# Substitutions in an antibody Fv against a lipoprotein

The target, a lipoprotein or one domain of it: MKKWIVMGCIVLLAACAASESQLVQEGNWYQIGYQDAVTGHTQRSYKSLMELGSAKLGDYEQGYQKGLEQYCNPDVAYQIGLSGQYYEGICEGTEQAQRFRMEWQRGWNEYNQ

The starting Fv: VH: QVQLVQSGAEVKKPGSSVKVSCKASGYTFTDYSISWVRQAPGQGLEWIGGIYPGSGNTNYNAKFQGRVTITVDKSTTTAYMELSSLRSEDTAVYFCARGYLMDEAILFAVWGQGTTVTVSS VL: DIQMTQSPSSLSASVGDRVTITCKASQSISNYLAWYQQKPGKAPKFLIYAASLFESGVPDRFSGSGSGTDFTLTISSLQPEDFATYFCQQYYKDPLTFGQGTKLEIK

Predicted starting complex, target first:
């Protein structure tokens, strides 16, 4: 059986830092959507999801929306920009979109100095 | 929860126009497409067209091109469908529906309650 | 335009019956086929996409199959809440088109 990693995820190891291929094999489309959003990426197309596997589109969408709640936090946007991560605009349309973009831009400008 | 709430029933004369509204709530309005689908009495469903509220880009069924205009008001999170030059065969229930995926308008996961439009002389 | 033709147009069945509804496309649509359920006076409800994949919360008694031009929706043991009209929809190319519907009535 699979060895469990002792990095604080013993009970939840399968969900902790699972690779995309592991998530597809497990059918965990919620987590795939969540990971796309928390890493700041736009939602995948239907074609892209179906090329990965038999995608549960509803689960993917729910996970993505949950990840947006986490990602679109202006309090961390500066650190995202400072790390050199490009802002793909996934928070536009949220209540805090302007604050998020301004803080991201501030970090991004410092990254590029 | 995600909801689409449509305006009330309309009775119209031939040659006039109708504008149906679809108020969206429970999600980021600019992230998902809104499509319009109609159902004539005793008939199947017919796709009219759709809009991406973020960009304002529209896509119309050629059957309705020239008679239909789909718009949005981002400040009220409301989509509109206006059909002009009404004929008796335009009598139908008109539904708005939200796309299933953010960048795709191919599958319709959430539907409004429908708006009955009756065209009679 | 791709025409979608369903059969039968209507069907009478009893609770517990197994029912099968077919949908035929006028040209190949691969597996780009969805199924919807609609009750009188209500909006359609999304059931199946990609011919055989389920929307979350759809009961296990529903199944879909097919590819190309011929598609089938099957309800393995009919329940009282399943009496409705069923529509197929192709999303292979624009304009998106629907079948004319199959009305499933209580016997």
């Amino acid at each position: 059986m699979k060895k469990w990693i002792v990095m604080g995820c013993i009970v939840l190891l399968a969900a902790c830092a699972a690779s995309e291929s592991q998530l597809v094999q497990e059918g965990n489309w919620y987590q795939i959507g969540y990971q796309d959003a928390v890493t700041g990426h736009t939602q995948r197309s239907y074609k892209s999801l179906m090329e990965l596997g038999s995608a549960k589109l509803g689960d993917y969408e729910q996970g993505y929306q949950k990840g947006l709640e986490q990602y679109c936090n202006p309090d961390v946007a500066y650190q995202i920009g400072l790390s050199g991560q490009y802002y793909e605009g996934i928070c536009e349309g949220t209540e805090q979109a302007q604050r998020f973009r301004m803080e991201w831009q501030r970090g991004w400008n410092e990254y590029n100095q | 929860q995600v909801q689409l709430v449509q305006s009330g029933a309309e009775v119209k004369k031939p040659g006039s126009s109708v504008k149906v509204s679809c108020k969206a709530s429970g999600y980021t309005f600019t992230d998902y497409s809104i499509s319009w689908v109609r159902q004539a009495p005793g008939q199947g469903l017919e796709w009219i067209g759709g809009i991406y509220p973020g960009s304002g880009n529209t896509n119309y069924n050629a059957k309705f091109q020239g008679r239909v205009t789909i718009t949005v008001d981002k400040s009220t999170t409301t989509a509109y469908m206006e059909l002009s030059s009404l004929r008796s065969e335009d009598t139908a229930v008109y539904f708005c529906a939200r796309g299933y995926l953010m960048d795709e308008a191919i599958l319709f996961a959430v539907w409004g309650q429908g708006t009955t439009v009756t065209v009679s002389s | 335009d791709i025409q979608m033709t369903q059969s039968p147009s209507s069907l009478s069945a009893s609770v517990g019956d197994r029912v099968t509804i077919t949908c035929k496309a006028s040209q190949s649509i691969s597996n780009y086929l969805a199924w919807y359920q609609q009750k009188p006076g209500k909006a359609p409800k999304f059931l199946i996409y990609a011919a055989s994949l389920f929307e979350s919360g759809v009961p296990d008694r529903f199944s879909g199959s097919g590819s190309g031009t011929d598609f089938t929706l099957t309800i393995s043991s009919l329940q009282p809440e399943d009496f409705a009209t069923y529509f197929c929809q192709q999303y292979y190319k624009d304009p998106l088109t629907f079948g004319q519907g199959t009305k499933l009535e209580i016997k």

The site is largely helical, with adjoining loops. It offers aromatic Tyr46, nonpolar Met50 and Leu57, and polar Gln43, Glu61 and Gln65. Binder residues are marked VH or VL, unmarked residues are the target's, and numbering is sequential along each chain. All structures and binding changes are computed, and none is confirmed by measurement.

Each trial alters the working design, the best so far, initially the starting Fv.

## Trial 1: proline in place of VH Tyr100

Problem: How does proline in place of VH Tyr100 alter the interaction?

Solution: The predicted interaction is greatly diminished. This CDR-H3 tyrosine rests against Leu57 and Gly58 and hydrogen-bonds to the Gly58 backbone. The variant has no reliable placement, perhaps because proline removes the aromatic ring and constrains the loop.

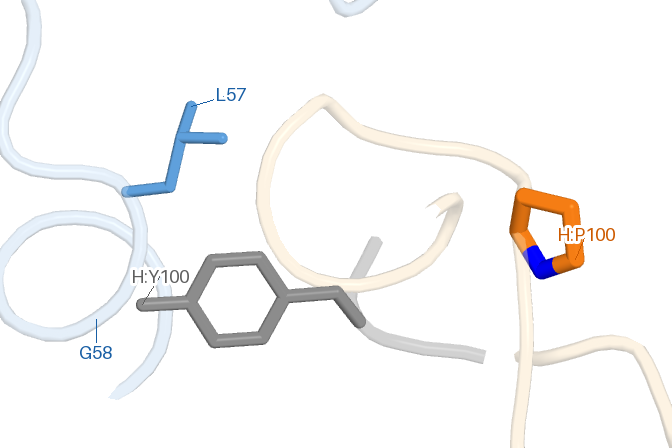
Proline (orange) in place of VH Tyr100 (gray), overlaid on the earlier pose beside target Leu57 and Gly58 (blue). These views use one predicted model apiece and draw its polar contacts as dashes; the discussion ignores those that don't recur across predictions.

## Trial 2: valine in place of VL Ala50

Problem: What does valine in place of VL Ala50 mean for target engagement?

Solution: Much weaker engagement is predicted. This CDR-L2 alanine only grazes Tyr46. Valine's contacts are uncertain, but there may be no room for its branches.

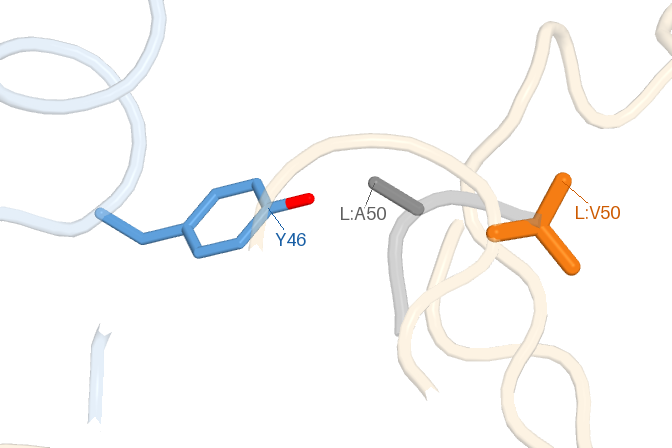
Valine in place of VL Ala50, overlaid near Tyr46.

## Trial 3: isoleucine in place of VH Leu101

Problem: Does isoleucine in place of VH Leu101 weaken binding?

Solution: Yes, predicted binding falls sharply. This CDR-H3 leucine lies against Tyr46 and Leu57. Isoleucine is similarly hydrophobic but branches nearer the backbone, suggesting that shape matters here.

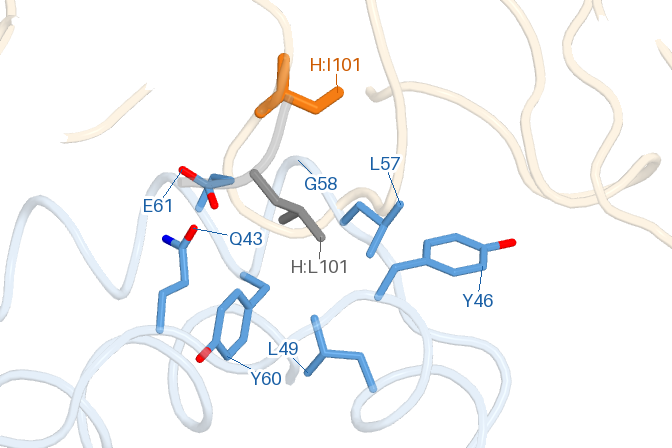
Isoleucine in place of VH Leu101, overlaid near Tyr46 and Leu57.

## Trial 4: threonine in place of VH Met102, glutamate in place of VL Ala50

Problem: Would I regret ordering this pair?

Solution: Probably; modelled binding gets far worse. VH Met102 touches Gln43 and Tyr64, and its backbone hydrogen-bonds to Gln43. Threonine may distort CDR-H3, or glutamate may bury a charge beside Tyr46; their effects cannot be separated.

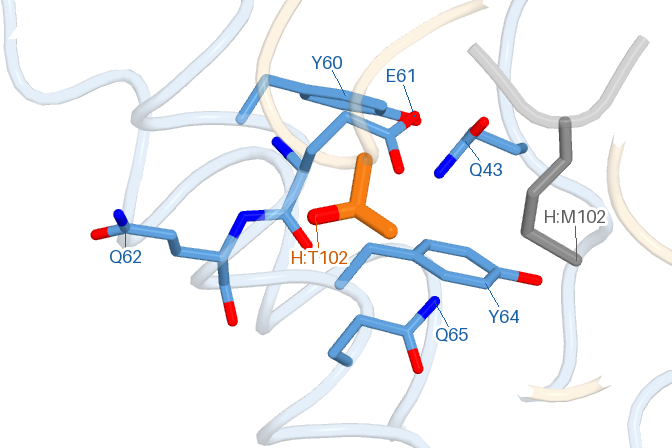
Threonine in place of VH Met102, overlaid near Gln43 and Tyr64.

## Trial 5: glutamate in place of VH Leu101, tyrosine in place of VH Ile106

Problem: Are these substitutions expected to increase affinity?

Solution: No; a large decrease is expected. Both original CDR-H3 residues present nonpolar surfaces to Tyr46. Added charge, added bulk or both could spoil that fit.

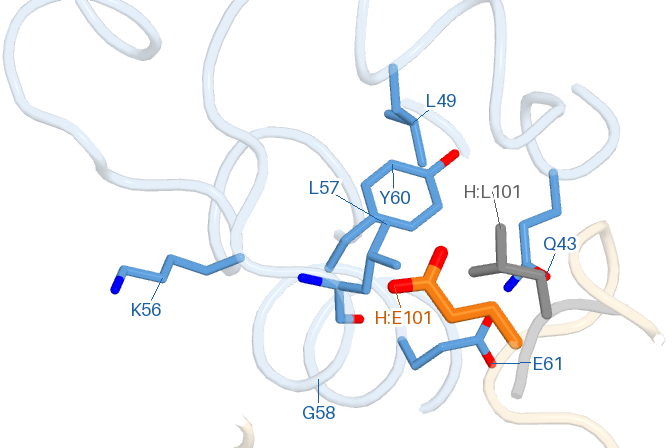
Glutamate in place of VH Leu101, overlaid near Leu49 and Leu57.

## Trial 6: glutamate in place of VL Tyr49

Problem: How does glutamate in place of VL Tyr49 alter the interaction?

Solution: The computed interaction is much diminished. This framework tyrosine contacts Met50 and Leu57 and hydrogen-bonds to the backbones of Ala55 and Leu57. Glutamate probably replaces neither the ring's surface nor the hydroxyl's reach.

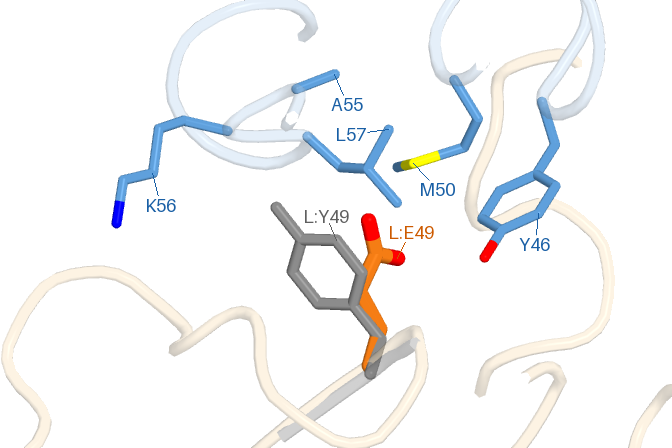
Glutamate in place of VL Tyr49, overlaid near Met50, Ala55 and Leu57.

## Trial 7: serine in place of VL Leu53

Problem: What happens to engagement with serine in place of VL Leu53?

Solution: Weaker engagement is predicted. This CDR-L2 leucine leans on Met50 and Ser54, which small, polar serine probably covers less well.

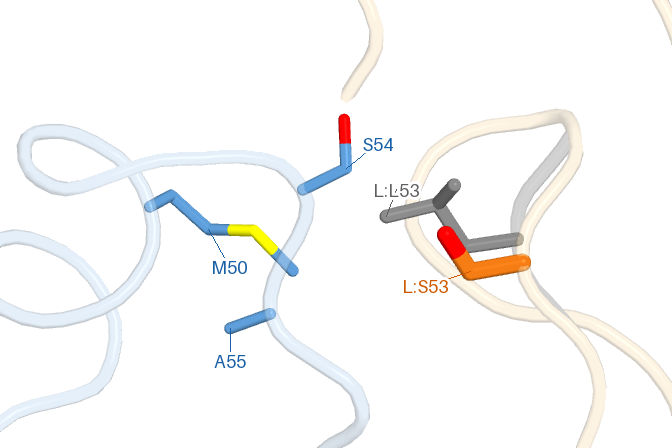
Serine in place of VL Leu53, near Met50 and Ser54.

## Trial 8: methionine in place of VL Tyr91

Problem: Does methionine in place of VL Tyr91 weaken binding?

Solution: Yes, it is predicted to. This CDR-L3 tyrosine both touches Tyr46 and hydrogen-bonds to it. Methionine is hydrophobic but lacks the ring and hydroxyl, which may explain the loss.

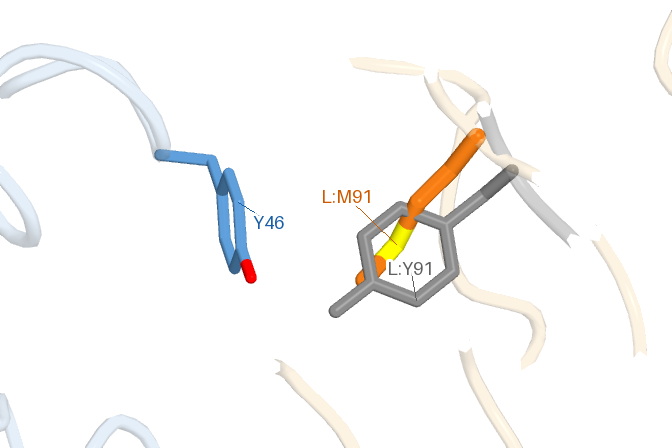
Methionine in place of VL Tyr91, near Tyr46.

## Trial 9: leucine in place of VH Glu104, serine in place of VL Leu53

Problem: Is this pair something I'd regret ordering?

Solution: Probably; predicted binding gets far worse. VH Glu104, in CDR-H3, meets Ser45 and Tyr46 and hydrogen-bonds to the Tyr46 backbone, which leucine's side chain cannot do. Serine alone costs less, so leucine likely adds to the damage.

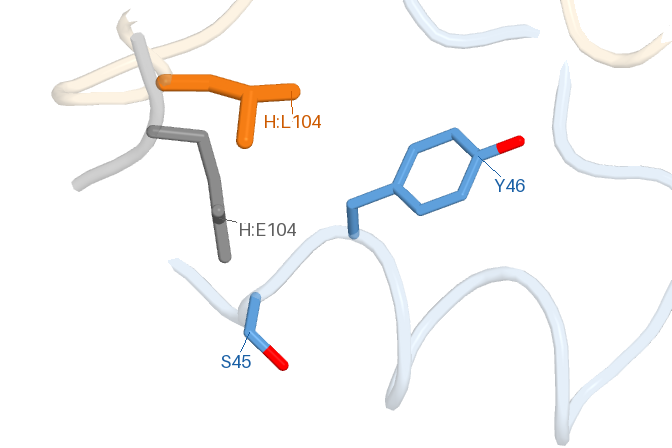
Leucine in place of VH Glu104, overlaid near Ser45 and Tyr46.

## Trial 10: histidine in place of VH Tyr32, aspartate in place of VL Tyr91

Problem: Should these substitutions increase affinity?

Solution: No; a steep decrease is expected. VH Tyr32, in CDR-H1, hydrogen-bonds to Glu61 and Gln65, as VL Tyr91 does to Tyr46. The shorter replacements may not reach those partners, though this trial isolates neither.

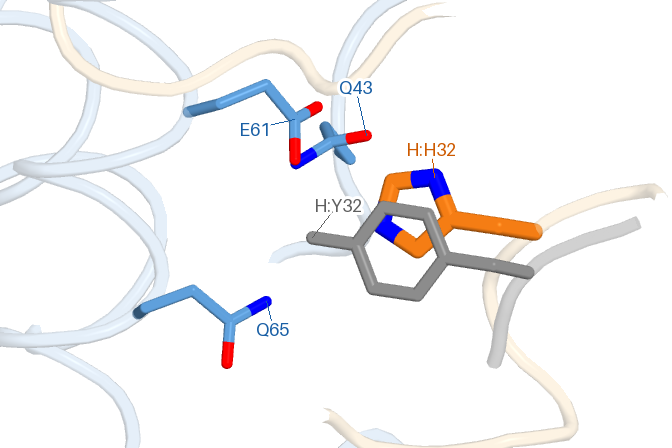
Histidine in place of VH Tyr32, overlaid near Glu61 and Gln65.

## Trial 11: glutamate in place of VH Leu101

Problem: How does this glutamate alone alter the interaction?

Solution: The predicted interaction is greatly diminished, even with VH Ile106 intact. A carboxylate seems ill suited to the nonpolar contact leucine makes with Tyr46 and Leu57.

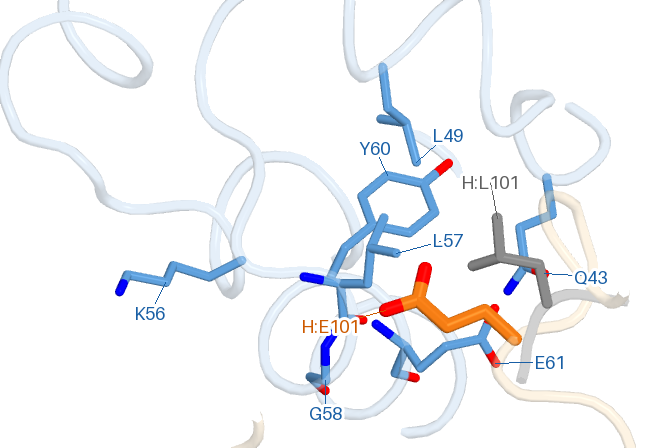
Glutamate in place of VH Leu101, overlaid near Leu49, Leu57 and Tyr60.

## Trial 12: aspartate in place of VL Tyr91

Problem: What does this aspartate alone do to engagement?

Solution: Far weaker engagement is predicted, a greater loss than with methionine. Both remove the ring and hydroxyl facing Tyr46, but aspartate may also bury a charge.

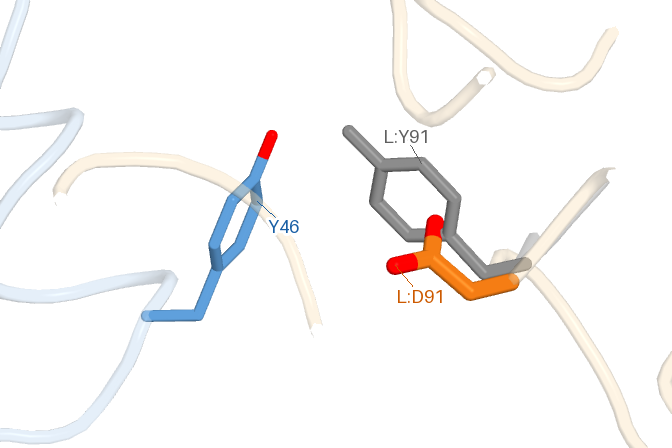
Aspartate in place of VL Tyr91, overlaid near Tyr46.

## Trial 13: asparagine in place of VH Asp31, alanine in place of VH Met102

Problem: Does this pair weaken binding?

Solution: No, it strengthens predicted binding, and both substitutions enter the working design. VH Asp31, in CDR-H1, brushes Glu92, whereas asparagine makes no lasting contact. Alanine loses methionine's contact with Tyr64 but still touches Gln43 and keeps its backbone hydrogen bond there. Less charge repulsion or less crowding might help, but neither substitution can be credited alone.

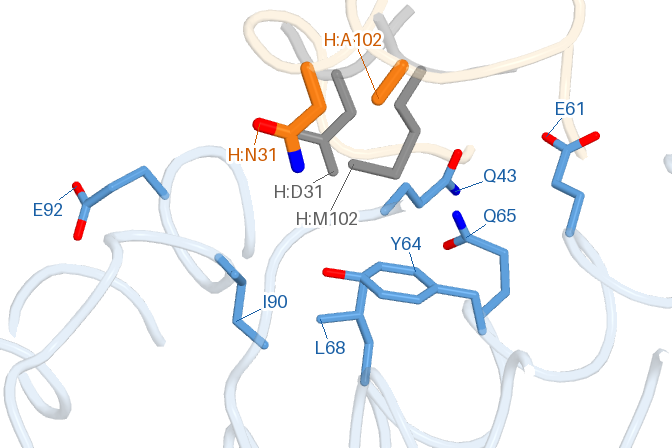
Asparagine and alanine in place of VH Asp31 and VH Met102, with Gln43, Tyr64 and Glu92.

## Trial 14: isoleucine in place of VL Leu53

Problem: Would I regret ordering isoleucine in place of VL Leu53?

Solution: No, it improves modelled binding and is kept. Like leucine, isoleucine touches Met50 and Ser54. New hydrogen bonds join the VL Phe54 backbone to Lys56 and VL Ser56 to Asp59, suggesting that CDR-L2 settles more favorably.

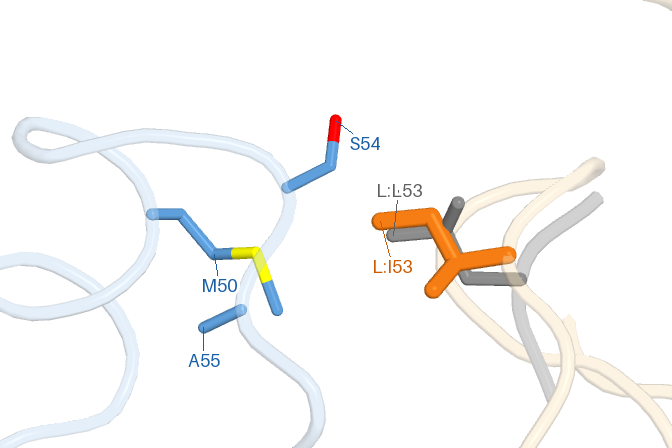
Isoleucine in place of VL Leu53, near Met50 and Ser54.

## Trial 15: tyrosine in place of VH Arg98, valine in place of VL Tyr91

Problem: Is this pair expected to increase affinity?

Solution: No; a large decrease is expected. VH Arg98, in CDR-H3, forms a salt bridge with Glu61 that tyrosine cannot reproduce. Valine lacks the hydroxyl for bonding to Tyr46. Either loss could be responsible.

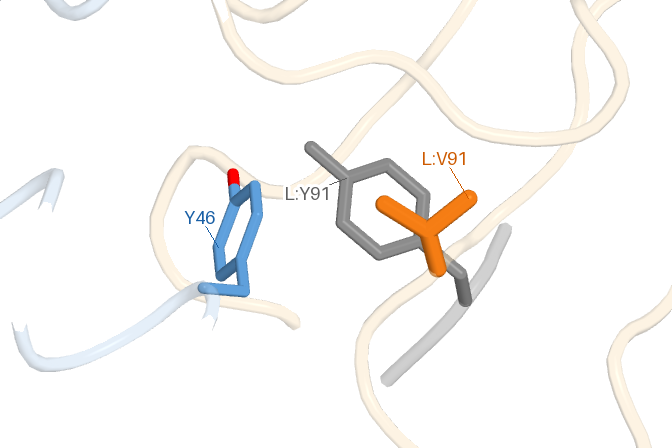
Valine in place of VL Tyr91, overlaid near Tyr46.

## Trial 16: leucine in place of VL Phe54

Problem: How does leucine in place of VL Phe54 alter the interaction?

Solution: It leaves the predicted interaction about the same, so phenylalanine stays. Both residues hydrogen-bond to Lys56 through the CDR-L2 backbone, which probably makes the side chain less important.

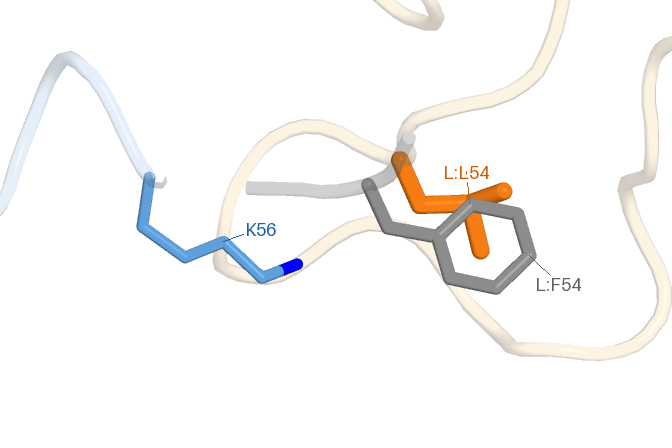
Leucine in place of VL Phe54, near Lys56.

## Trial 17: phenylalanine in place of VH Leu101

Problem: What does phenylalanine in place of VH Leu101 mean for engagement?

Solution: Stronger engagement is predicted, and the substitution is kept. In the working design, leucine touches Tyr46, Leu49 and Tyr60; phenylalanine keeps the first two and trades Tyr60 for Ser45 and Leu57. Its broad, uncharged ring, without isoleucine's early branch, may fill this space better.

Elsewhere, VH Tyr32 gains contact with Gln43, VL Tyr49 with Tyr46, and VL Glu55 with Leu57. Hydrogen bonds are lost from VH Tyr32 to Glu61 and Gln65, and from VH Ala102 to Gln43.

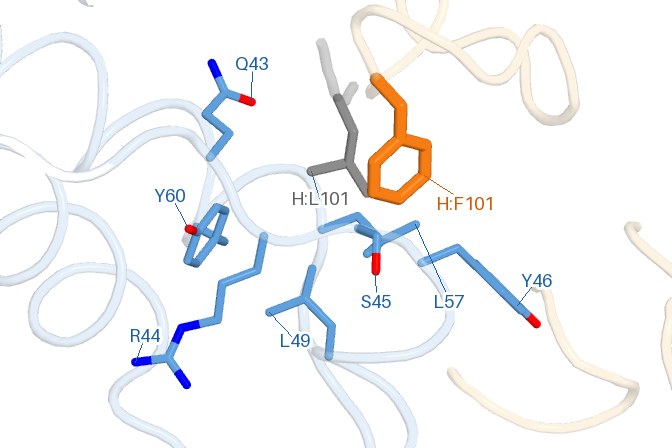
Phenylalanine in place of VH Leu101, near Ser45, Tyr46, Leu49 and Leu57.

## What this target wants

The best design overall: VH: QVQLVQSGAEVKKPGSSVKVSCKASGYTFTNYSISWVRQAPGQGLEWIGGIYPGSGNTNYNAKFQGRVTITVDKSTTTAYMELSSLRSEDTAVYFCARGYFADEAILFAVWGQGTTVTVSS VL: DIQMTQSPSSLSASVGDRVTITCKASQSISNYLAWYQQKPGKAPKFLIYAASIFESGVPDRFSGSGSGTDFTLTISSLQPEDFATYFCQQYYKDPLTFGQGTKLEIK

It carries VH Asn31, VH Phe101, VH Ala102 and VL Ile53. Predicted binding is far better than at the start, with moderate confidence in the modelled interface.

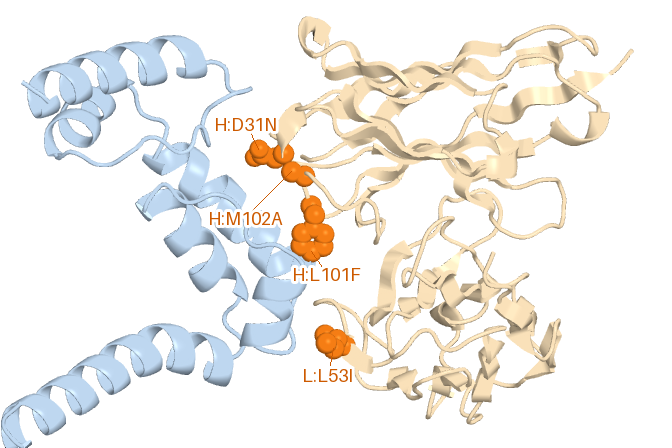
The final complex, with the target pale blue, the binder pale orange and substituted side chains as orange spheres.

The predictions favor aromatic and nonpolar side chains around Tyr46 and Leu57: phenylalanine at VH 101 and tyrosines at VH 100, VL 49 and VL 91, the last two also supplying hydrogen bonds. They prefer small alanine at VL 50 and isoleucine at VL 53. VH Asn31 and VH Ala102 are favored together. Keeping VH Tyr32, VH Glu104, VH Ile106 and the VH Arg98 salt bridge looks prudent, though each is tested only in a pair.

The predictions disfavor acidic residues at VH 101, VL 49 and VL 91, branching near the backbone at VH 101 and VL 50, proline at VH 100, and serine at VL 53.